Designing a minibinder against a Bacillaceae methyltransferase

Our target is a protein-L-isoD(D-D) O-methyltransferase from Bacillaceae, possibly a single domain of the full protein. The site is a largely hydrophobic surface formed by helices and neighboring strands, bordered by loops that carry polar, charged and aromatic side chains.

Here is the target: MSFLDCSLGLGSDSIVASFIVGESGSVTGIEARPELAYLVKTGLKEWDSGIEAINKAMDKIEVLQGYSLEFLEAKEDNSVDCVYFDPMFDESILESDGIRGLTHFAVYDGLSQELIEHAYRVARKRVVLKDHFRSSRFDDFGFEVYRRKTAKFHFGVIEKE

And here is the starting binder, 72 residues long: MFPVFILLVMLYRNREAFVEYLMEMESILTGTDDGEDEIYSLVDEMESKINSNPPLKKELEKAVKEIEKLEQ

This is the structural model for those sequences.
Amino acid sequence: MSFLDCSLGLGSDSIVASFIVGESGSVTGIEARPELAYLVKTGLKEWDSGIEAINKAMDKIEVLQGYSLEFLEAKEDNSVDCVYFDPMFDESILESDGIRGLTHFAVYDGLSQELIEHAYRVARKRVVLKDHFRSSRFDDFGFEVYRRKTAKFHFGVIEKE
Amino acid sequence: MFPVFILLVMLYRNREAFVEYLMEMESILTGTDDGEDEIYSLVDEMESKINSNPPLKKELEKAVKEIEKLEQ
């Protein structure tokens, strides 16, 4: 299972994805901001969380600096199992005083029809969007929503065959 | 490292919601729920780290308080 996180940001979702796909899976994260990409790349490889499963998950993540549209344009059709977007993080989690200082680095690229079209082309299995539960982007870009009763964010999926 | 702290805050704030997040992420990534035991094992390991590390627990309590202020 190959997973491409087109909005790596701070890397939390990619850590979870890396844990889930296991030792045989691969995770690549794309981050446009060079300072943030460097810090997250270094931290994922070198930092000891004190939690073995998390350390293993972090060590497997490849970080690429650049713009996700450009990477997707260059990738071949059906070359990545899952292409993932998180254009906006849950505001209640990221807006704490302790977290807010880092959110200056976590600017998300906007979604566009062109971006999603290339994501669909590159994906083998699915394109996934994580967004606020009231977001219009699910309907706007054709995602089928997997609703959660207690969550302020939802996942939407475009299945590919 | 801050992304790990974010995950710990999510867990500390609401264990059930964090487990749901992990379960849903597995479902959308793999199309299965075969990893339920591994997910609970991870959550247990994370909770054990919090409970055995009072300075970390204090920082998590502070972060949750600040989040709750912002939500008011």

The binder's N-terminus lies near target Trp47, its second helix runs across target Val16, Ile20 and Phe155, and its third helix meets target Phe19, Ile51 and Ile54. All the complexes are modeled, so every outcome is a prediction rather than a measurement. Each round is compared with the best binder so far, which we'll call the working design.

Round one makes three mutations in the binder: Ile6 to Met, Glu20 to Asp and Ala63 to Arg. Predicted affinity increases, and this becomes the working design. Position 6 switches from target Leu10 to Ile93. Position 20 gives up a salt bridge to target Arg148 and a hydrogen bond to Thr150 to rest against Lys149, while binder Arg63 grazes the target around Ile93. We can't credit any one mutation.

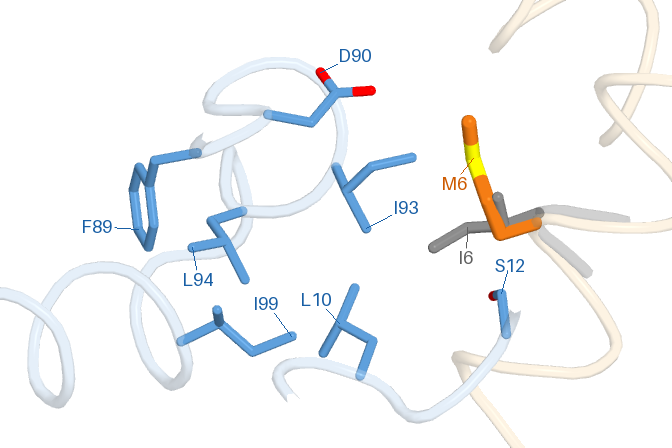
Binder Ile6 to Met near target Leu10 and Ile93, with the old side chain gray, the new one orange and target residues blue. The close-ups each come from a single predicted structure, whose polar contacts are dashed; some don't hold up in repeat predictions, and the text doesn't count them.

Round two changes binder Met1 to Phe, which comes out far behind in the prediction. The methionine touches target Trp47, and the ring adds Gly43, Leu44 and Met58. Those extra contacts don't explain the loss. Met1 stays.

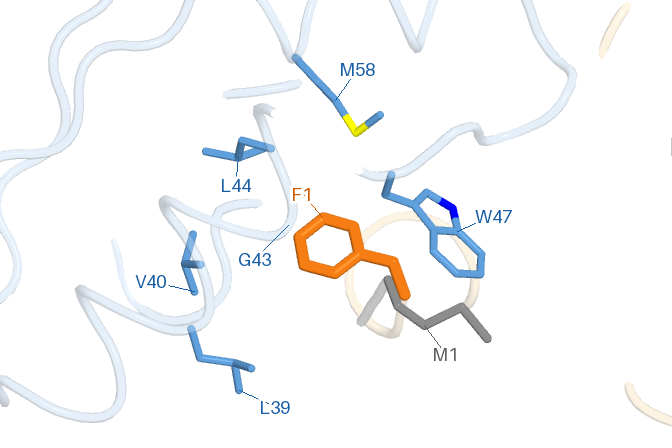
Binder Met1 to Phe, with target Gly43, Leu44, Trp47 and Met58.

Round three takes binder Phe2 to Asp. This is expected to enhance affinity, and it is carried forward. The phenylalanine lies against target Leu10, Leu39 and Ile99, whereas the aspartate hydrogen bonds to Trp47, whose indole NH suits a carboxylate. Its neighbors rearrange too: binder Met1 moves from target Trp47 to Val40, and binder Pro3 gains target Gly43 and Trp47. The polar contact may help seat the whole terminus.

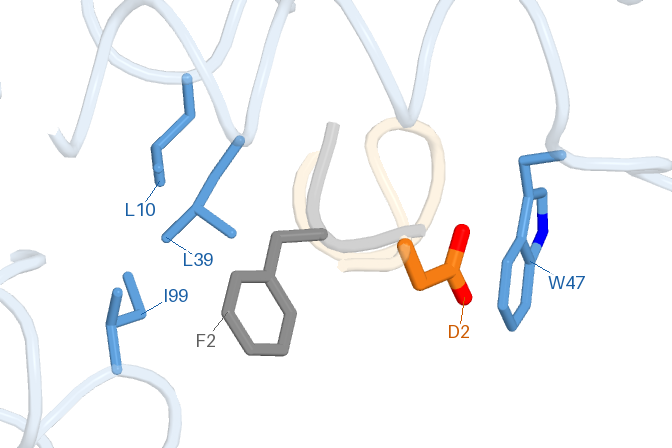
Binder Phe2 to Asp, with target Leu10, Leu39, Trp47 and Ile99.

Round four tries binder Met1 to Phe on this new background. Predicted affinity is about the same, so Met1 remains. The ring keeps the methionine's contacts with target Leu39 and Val40 and adds Leu10. A mutation that was costly before is now tolerated, presumably because the terminus sits differently.

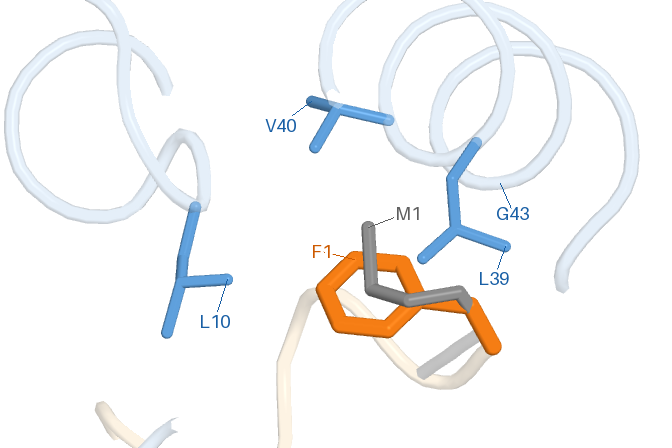
Binder Met1 to Phe, with target Leu10, Leu39 and Val40.

In round five, binder Val4 to Thr comes out ahead in the prediction and joins the working design. At the start of the first helix, valine touches target Ile54 and Met58, while threonine keeps only Met58. The contacts don't account for the gain, though a similarly shaped, more polar side chain might suit a partly exposed spot.

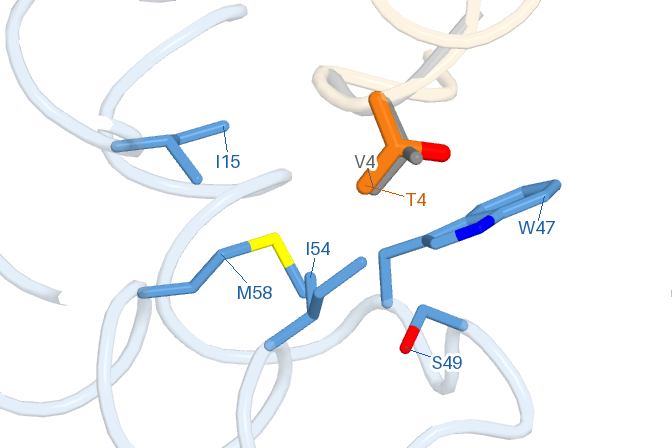
Binder Val4 to Thr, with target Trp47, Ile54 and Met58.

Round six combines binder Met10 to Ser, Asp20 to Asn and Arg63 to Thr. The prediction is level, and none is kept. Position 10 loses a faint contact with target Phe153, and position 20 shifts from target Arg148 to Lys149. In the fourth helix, threonine forfeits the arginine's hydrogen bond to target Ser96 and salt bridge to Asp97. Either those bonds matter little or the other changes compensate.

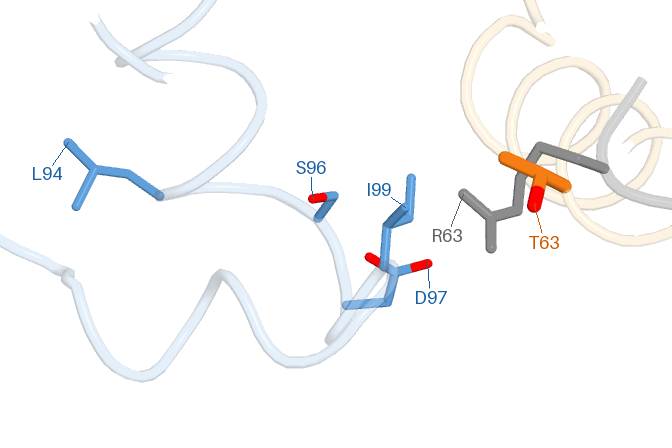
Binder Arg63 to Thr, with target Ser96 and Asp97.

Round seven changes binder Met1 to Tyr, and predicted affinity decreases. Tyrosine keeps target Leu39, adds Leu10 and Val40, and hydrogen bonds to the Leu10 backbone. Again, a ring here makes more contacts without a predicted benefit, for reasons we can't see. The mutation is dropped.

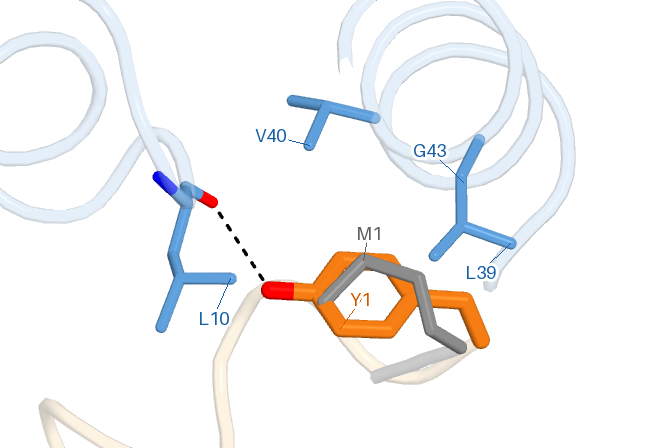
Binder Met1 to Tyr, with target Leu10, Leu39 and Val40.

In round eight, binder Asp20 to Pro is expected to reduce affinity sharply and is discarded. Both residues only brush target Arg148, so the likelier cause is the backbone. Proline lacks the amide hydrogen that a helix uses, and may distort the second helix. Elsewhere, binder Leu7 loses target Val16.

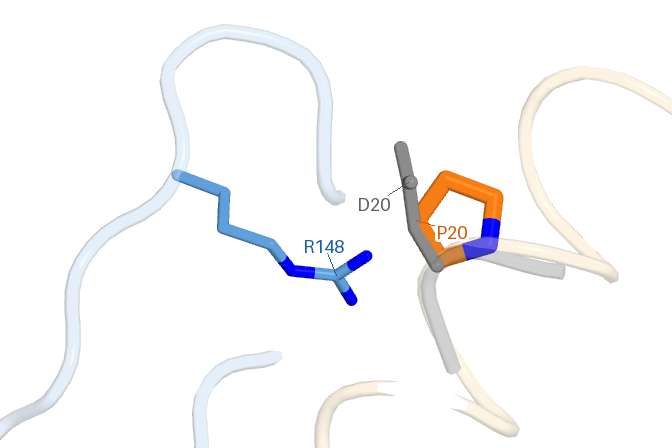
Binder Asp20 to Pro, beside target Arg148.

Round nine brings binder Glu24 to Gln, Leu42 to Met and Glu45 to Lys. Predicted affinity hardly moves, and the working design stands. Glutamine loses the salt bridge to target Arg148 but still lies against it. In the third helix, methionine covers target Phe19 and Ile54 as leucine does. Position 45 touches target Ile51 with either charge, probably through the carbon portion of its side chain.

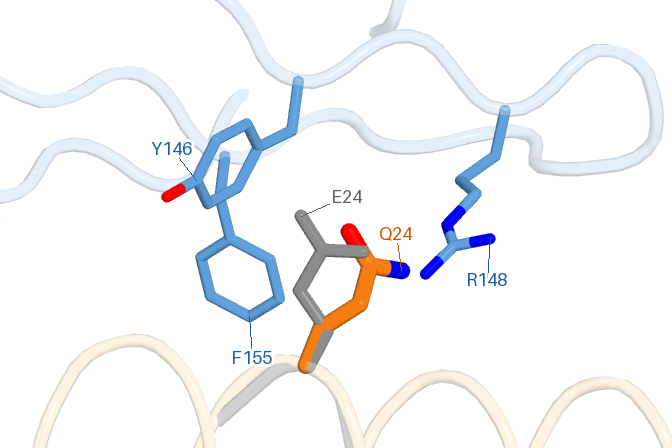
Binder Glu24 to Gln, with target Tyr146, Arg148 and Phe155.

Round ten makes binder Asp2 to Val, Tyr21 to Arg and Met46 to Tyr. The variant falls far behind in the prediction and is set aside. It can't be placed reliably on the target, so we have no new contacts to read. The original residues serve separate patches: position 2 at target Trp47, position 21 at Asp13, Val16, Phe153 and Phe155, and position 46 at Ile51 and Ile54. Disturbing any of them could be responsible.

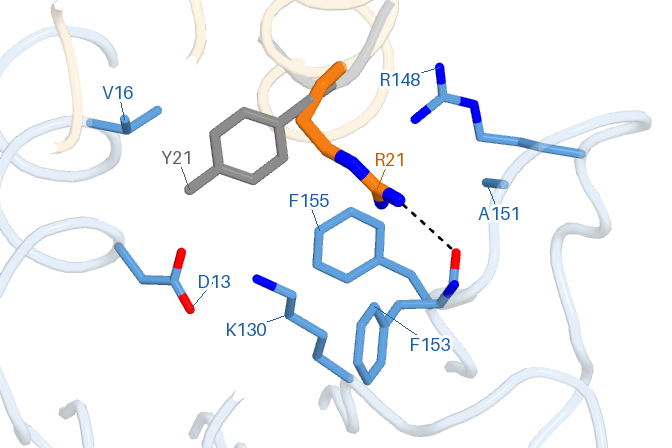
Binder Tyr21 to Arg, with target Asp13, Val16, Phe153 and Phe155.

Round eleven combines binder Asp2 to Val, Leu70 to Lys and Glu71 to Gln. Predicted affinity decreases greatly, so none is retained. Valine has no hold on target Trp47, and binder Pro3 loses target Trp47 and Met58. Positions 70 and 71 make glancing contacts at most, before or after, which suggests position 2 as the cause without isolating it.

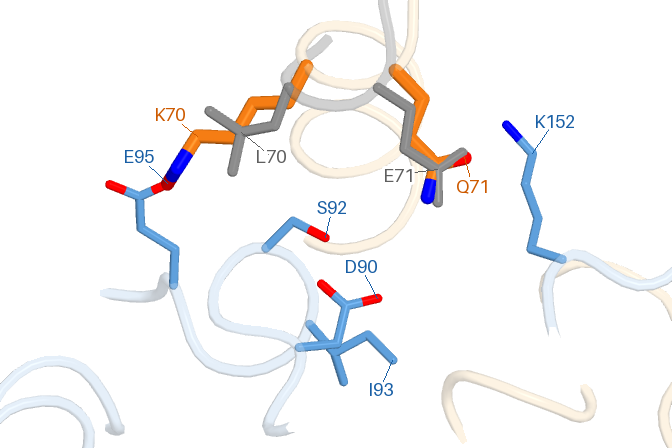
Binder Leu70 to Lys and Glu71 to Gln, with target Ser92, Glu95 and Lys152.

Round twelve introduces binder Leu7 to Val, Leu42 to Lys and Glu45 to Asp. Together they are expected to reduce affinity substantially, and they are dropped. Position 7 loses target Ser12, position 42 loses target Ile54, and position 45 no longer reaches target Ile51. The binder shifts, and its Asp2 loses the hydrogen bond to target Trp47. Shorter side chains and a charge beside a hydrophobic patch plausibly loosen the fit.

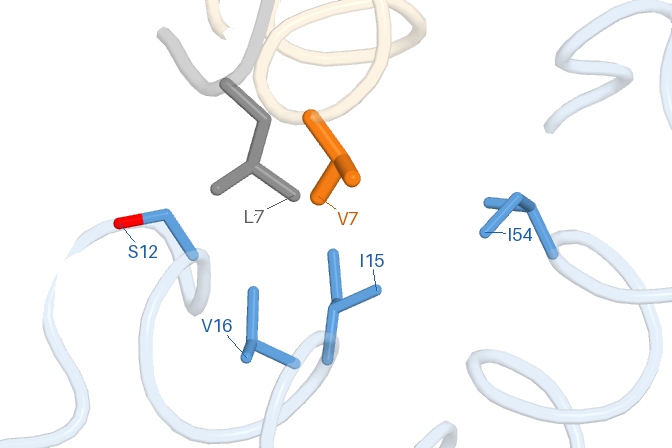
Binder Leu7 to Val, with target Ser12, Ile15 and Val16.

In round thirteen, binder Tyr21 to Phe leaves predicted affinity about where it was, and tyrosine stays. Phenylalanine loses the hydrogen bond to target Asp13 and the contact with Phe153, but keeps Val16 and Phe155 and adds Lys130. The hydroxyl therefore seems dispensable when the ring remains.

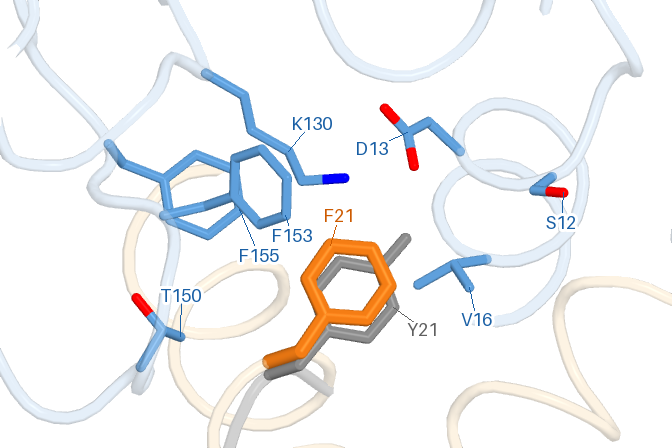
Binder Tyr21 to Phe, with target Asp13, Val16, Lys130 and Phe155.

Round fourteen takes binder Glu38 to Val, which ties in the prediction and isn't adopted. In the third helix, glutamate only skims target Phe19, while valine settles against it. That is a reasonable hydrophobic pairing, but perhaps too peripheral to matter.

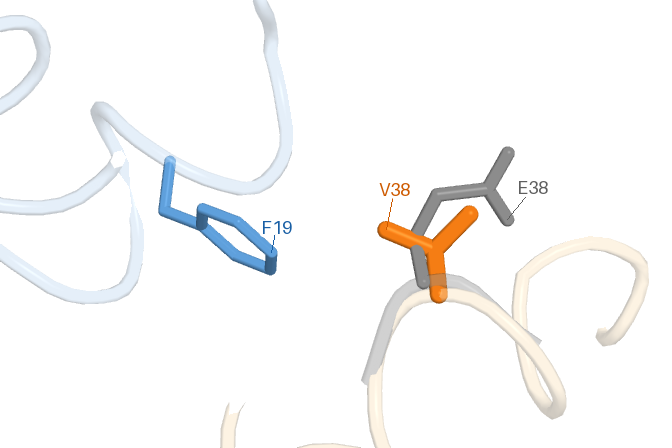
Binder Glu38 to Val, beside target Phe19.

Round fifteen changes binder Met10 to Leu, with no real change in predicted affinity. Methionine's light touch on target Phe153 disappears, as it did with serine, suggesting that this first-helix position contributes little to the interface. Met10 remains.

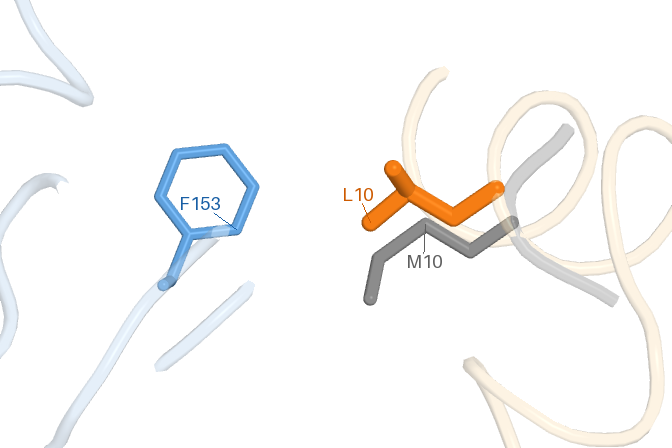
Binder Met10 to Leu, beside target Phe153.

Round sixteen makes binder Ile28 to Trp, Glu45 to Val and Leu70 to Val. The prediction comes out about even, and the working design is unchanged. Tryptophan keeps the backbone hydrogen bond to target Arg126 and most of isoleucine's contacts, trading Val157 for Phe3, Cys82 and Tyr84. Position 45 still meets target Ile51, and position 70 has no steady partner. There seems to be room at position 28, with no evident reward for filling it in this combination.

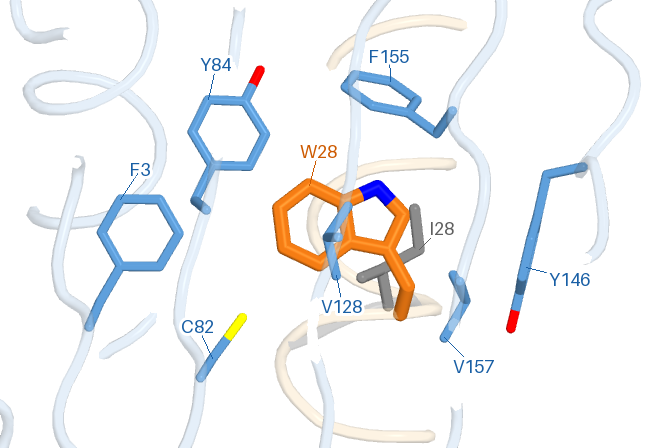
Binder Ile28 to Trp, with target Phe3, Cys82, Tyr84, Val128 and Phe155.

In round seventeen, binder Glu24 to Leu is expected to leave affinity much the same, so glutamate stays. Leucine lies against target Tyr146, Arg148 and Phe155 without the salt bridge, while binder Asp20 now pairs with target Arg148. Nonpolar contact and this substitute bridge may make up the difference.

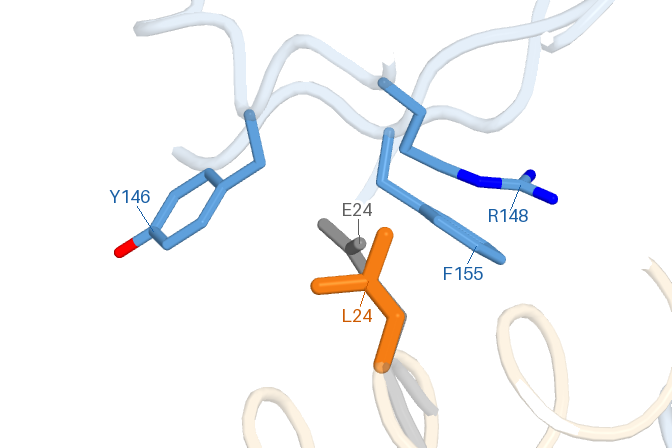
Binder Glu24 to Leu, with target Tyr146, Arg148 and Phe155.

Round eighteen combines binder Asp2 to Gln, Glu24 to Asn and Leu29 to His. Predicted affinity decreases steeply, and the set is discarded. Glutamine touches target Trp47 without the hydrogen bond, and asparagine loses the salt bridge to target Arg148. Histidine brings a polar ring to a hydrophobic patch, keeping target Phe3 and Cys82 and gaining Val21 and a backbone hydrogen bond to Arg126, but losing Ala17 and Ile20. Each mutation could contribute.

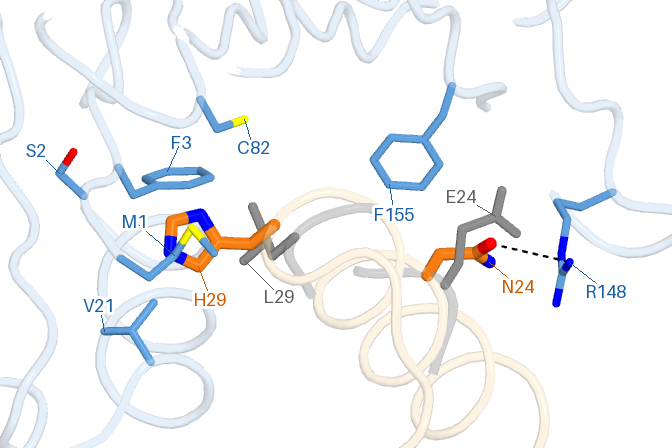
Binder Leu29 to His and Glu24 to Asn, with target Phe3, Val21, Cys82, Arg148 and Phe155.

Round nineteen changes binder Asp2 to His, which comes out behind in the prediction and isn't kept. Histidine still touches target Trp47 but makes no hydrogen bond, and binder Met1 loses target Leu39. Because this mutation comes alone, it supports the inference that aspartate's hydrogen bond helps organize the terminus.

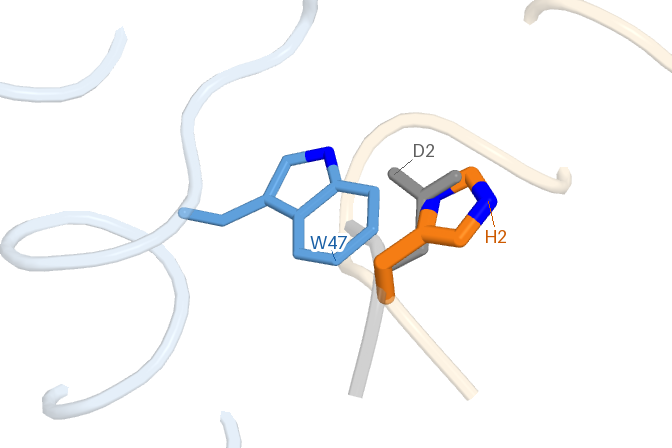
Binder Asp2 to His, beside target Trp47.

The best design overall is thus the one from round five, carrying Phe2 to Asp, Val4 to Thr, Ile6 to Met, Glu20 to Asp and Ala63 to Arg. It comes out far ahead of the start in the prediction, with a confidently modeled interface.

Here is its sequence: MDPTFMLLVMLYRNREAFVDYLMEMESILTGTDDGEDEIYSLVDEMESKINSNPPLKKELEKRVKEIEKLEQ

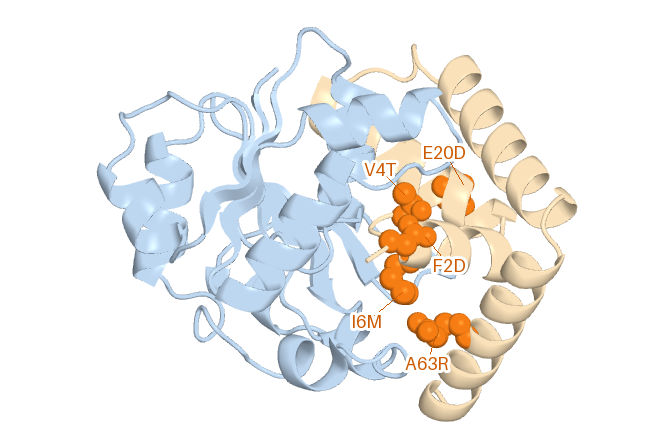
The final complex, with the target pale blue, the binder pale orange and side chains that differ from the start as orange spheres.

So what does this target want from a binder? At the N-terminus, the predictions favor Asp2 hydrogen bonding to target Trp47, with binder Pro3 nestled alongside and a small polar threonine at position 4. Along the helices, the favored design relies on hydrophobic contact: binder Leu7 on target Ile15 and Val16, an aromatic ring at position 21 and methionine at 25 on target Val16 and Phe155, and nonpolar side chains at 28 and 29 against the target's strands. Binder Leu42 and Met46 cover the patch of target Phe19, Ile51 and Ile54. Much of that picture comes from modeled contacts and combined mutations, so it is less certain than the preferences at positions 2 and 4.

The predictions leave some freedom at binder positions 10, 24, 38 and 45. They give no reason to put an aromatic ring at position 1, and they disfavor replacing Asp2, putting proline at position 20, and combinations that shrink the hydrophobic contact residues or make them polar or charged. Extra contacts alone are a poor guide to predicted affinity here.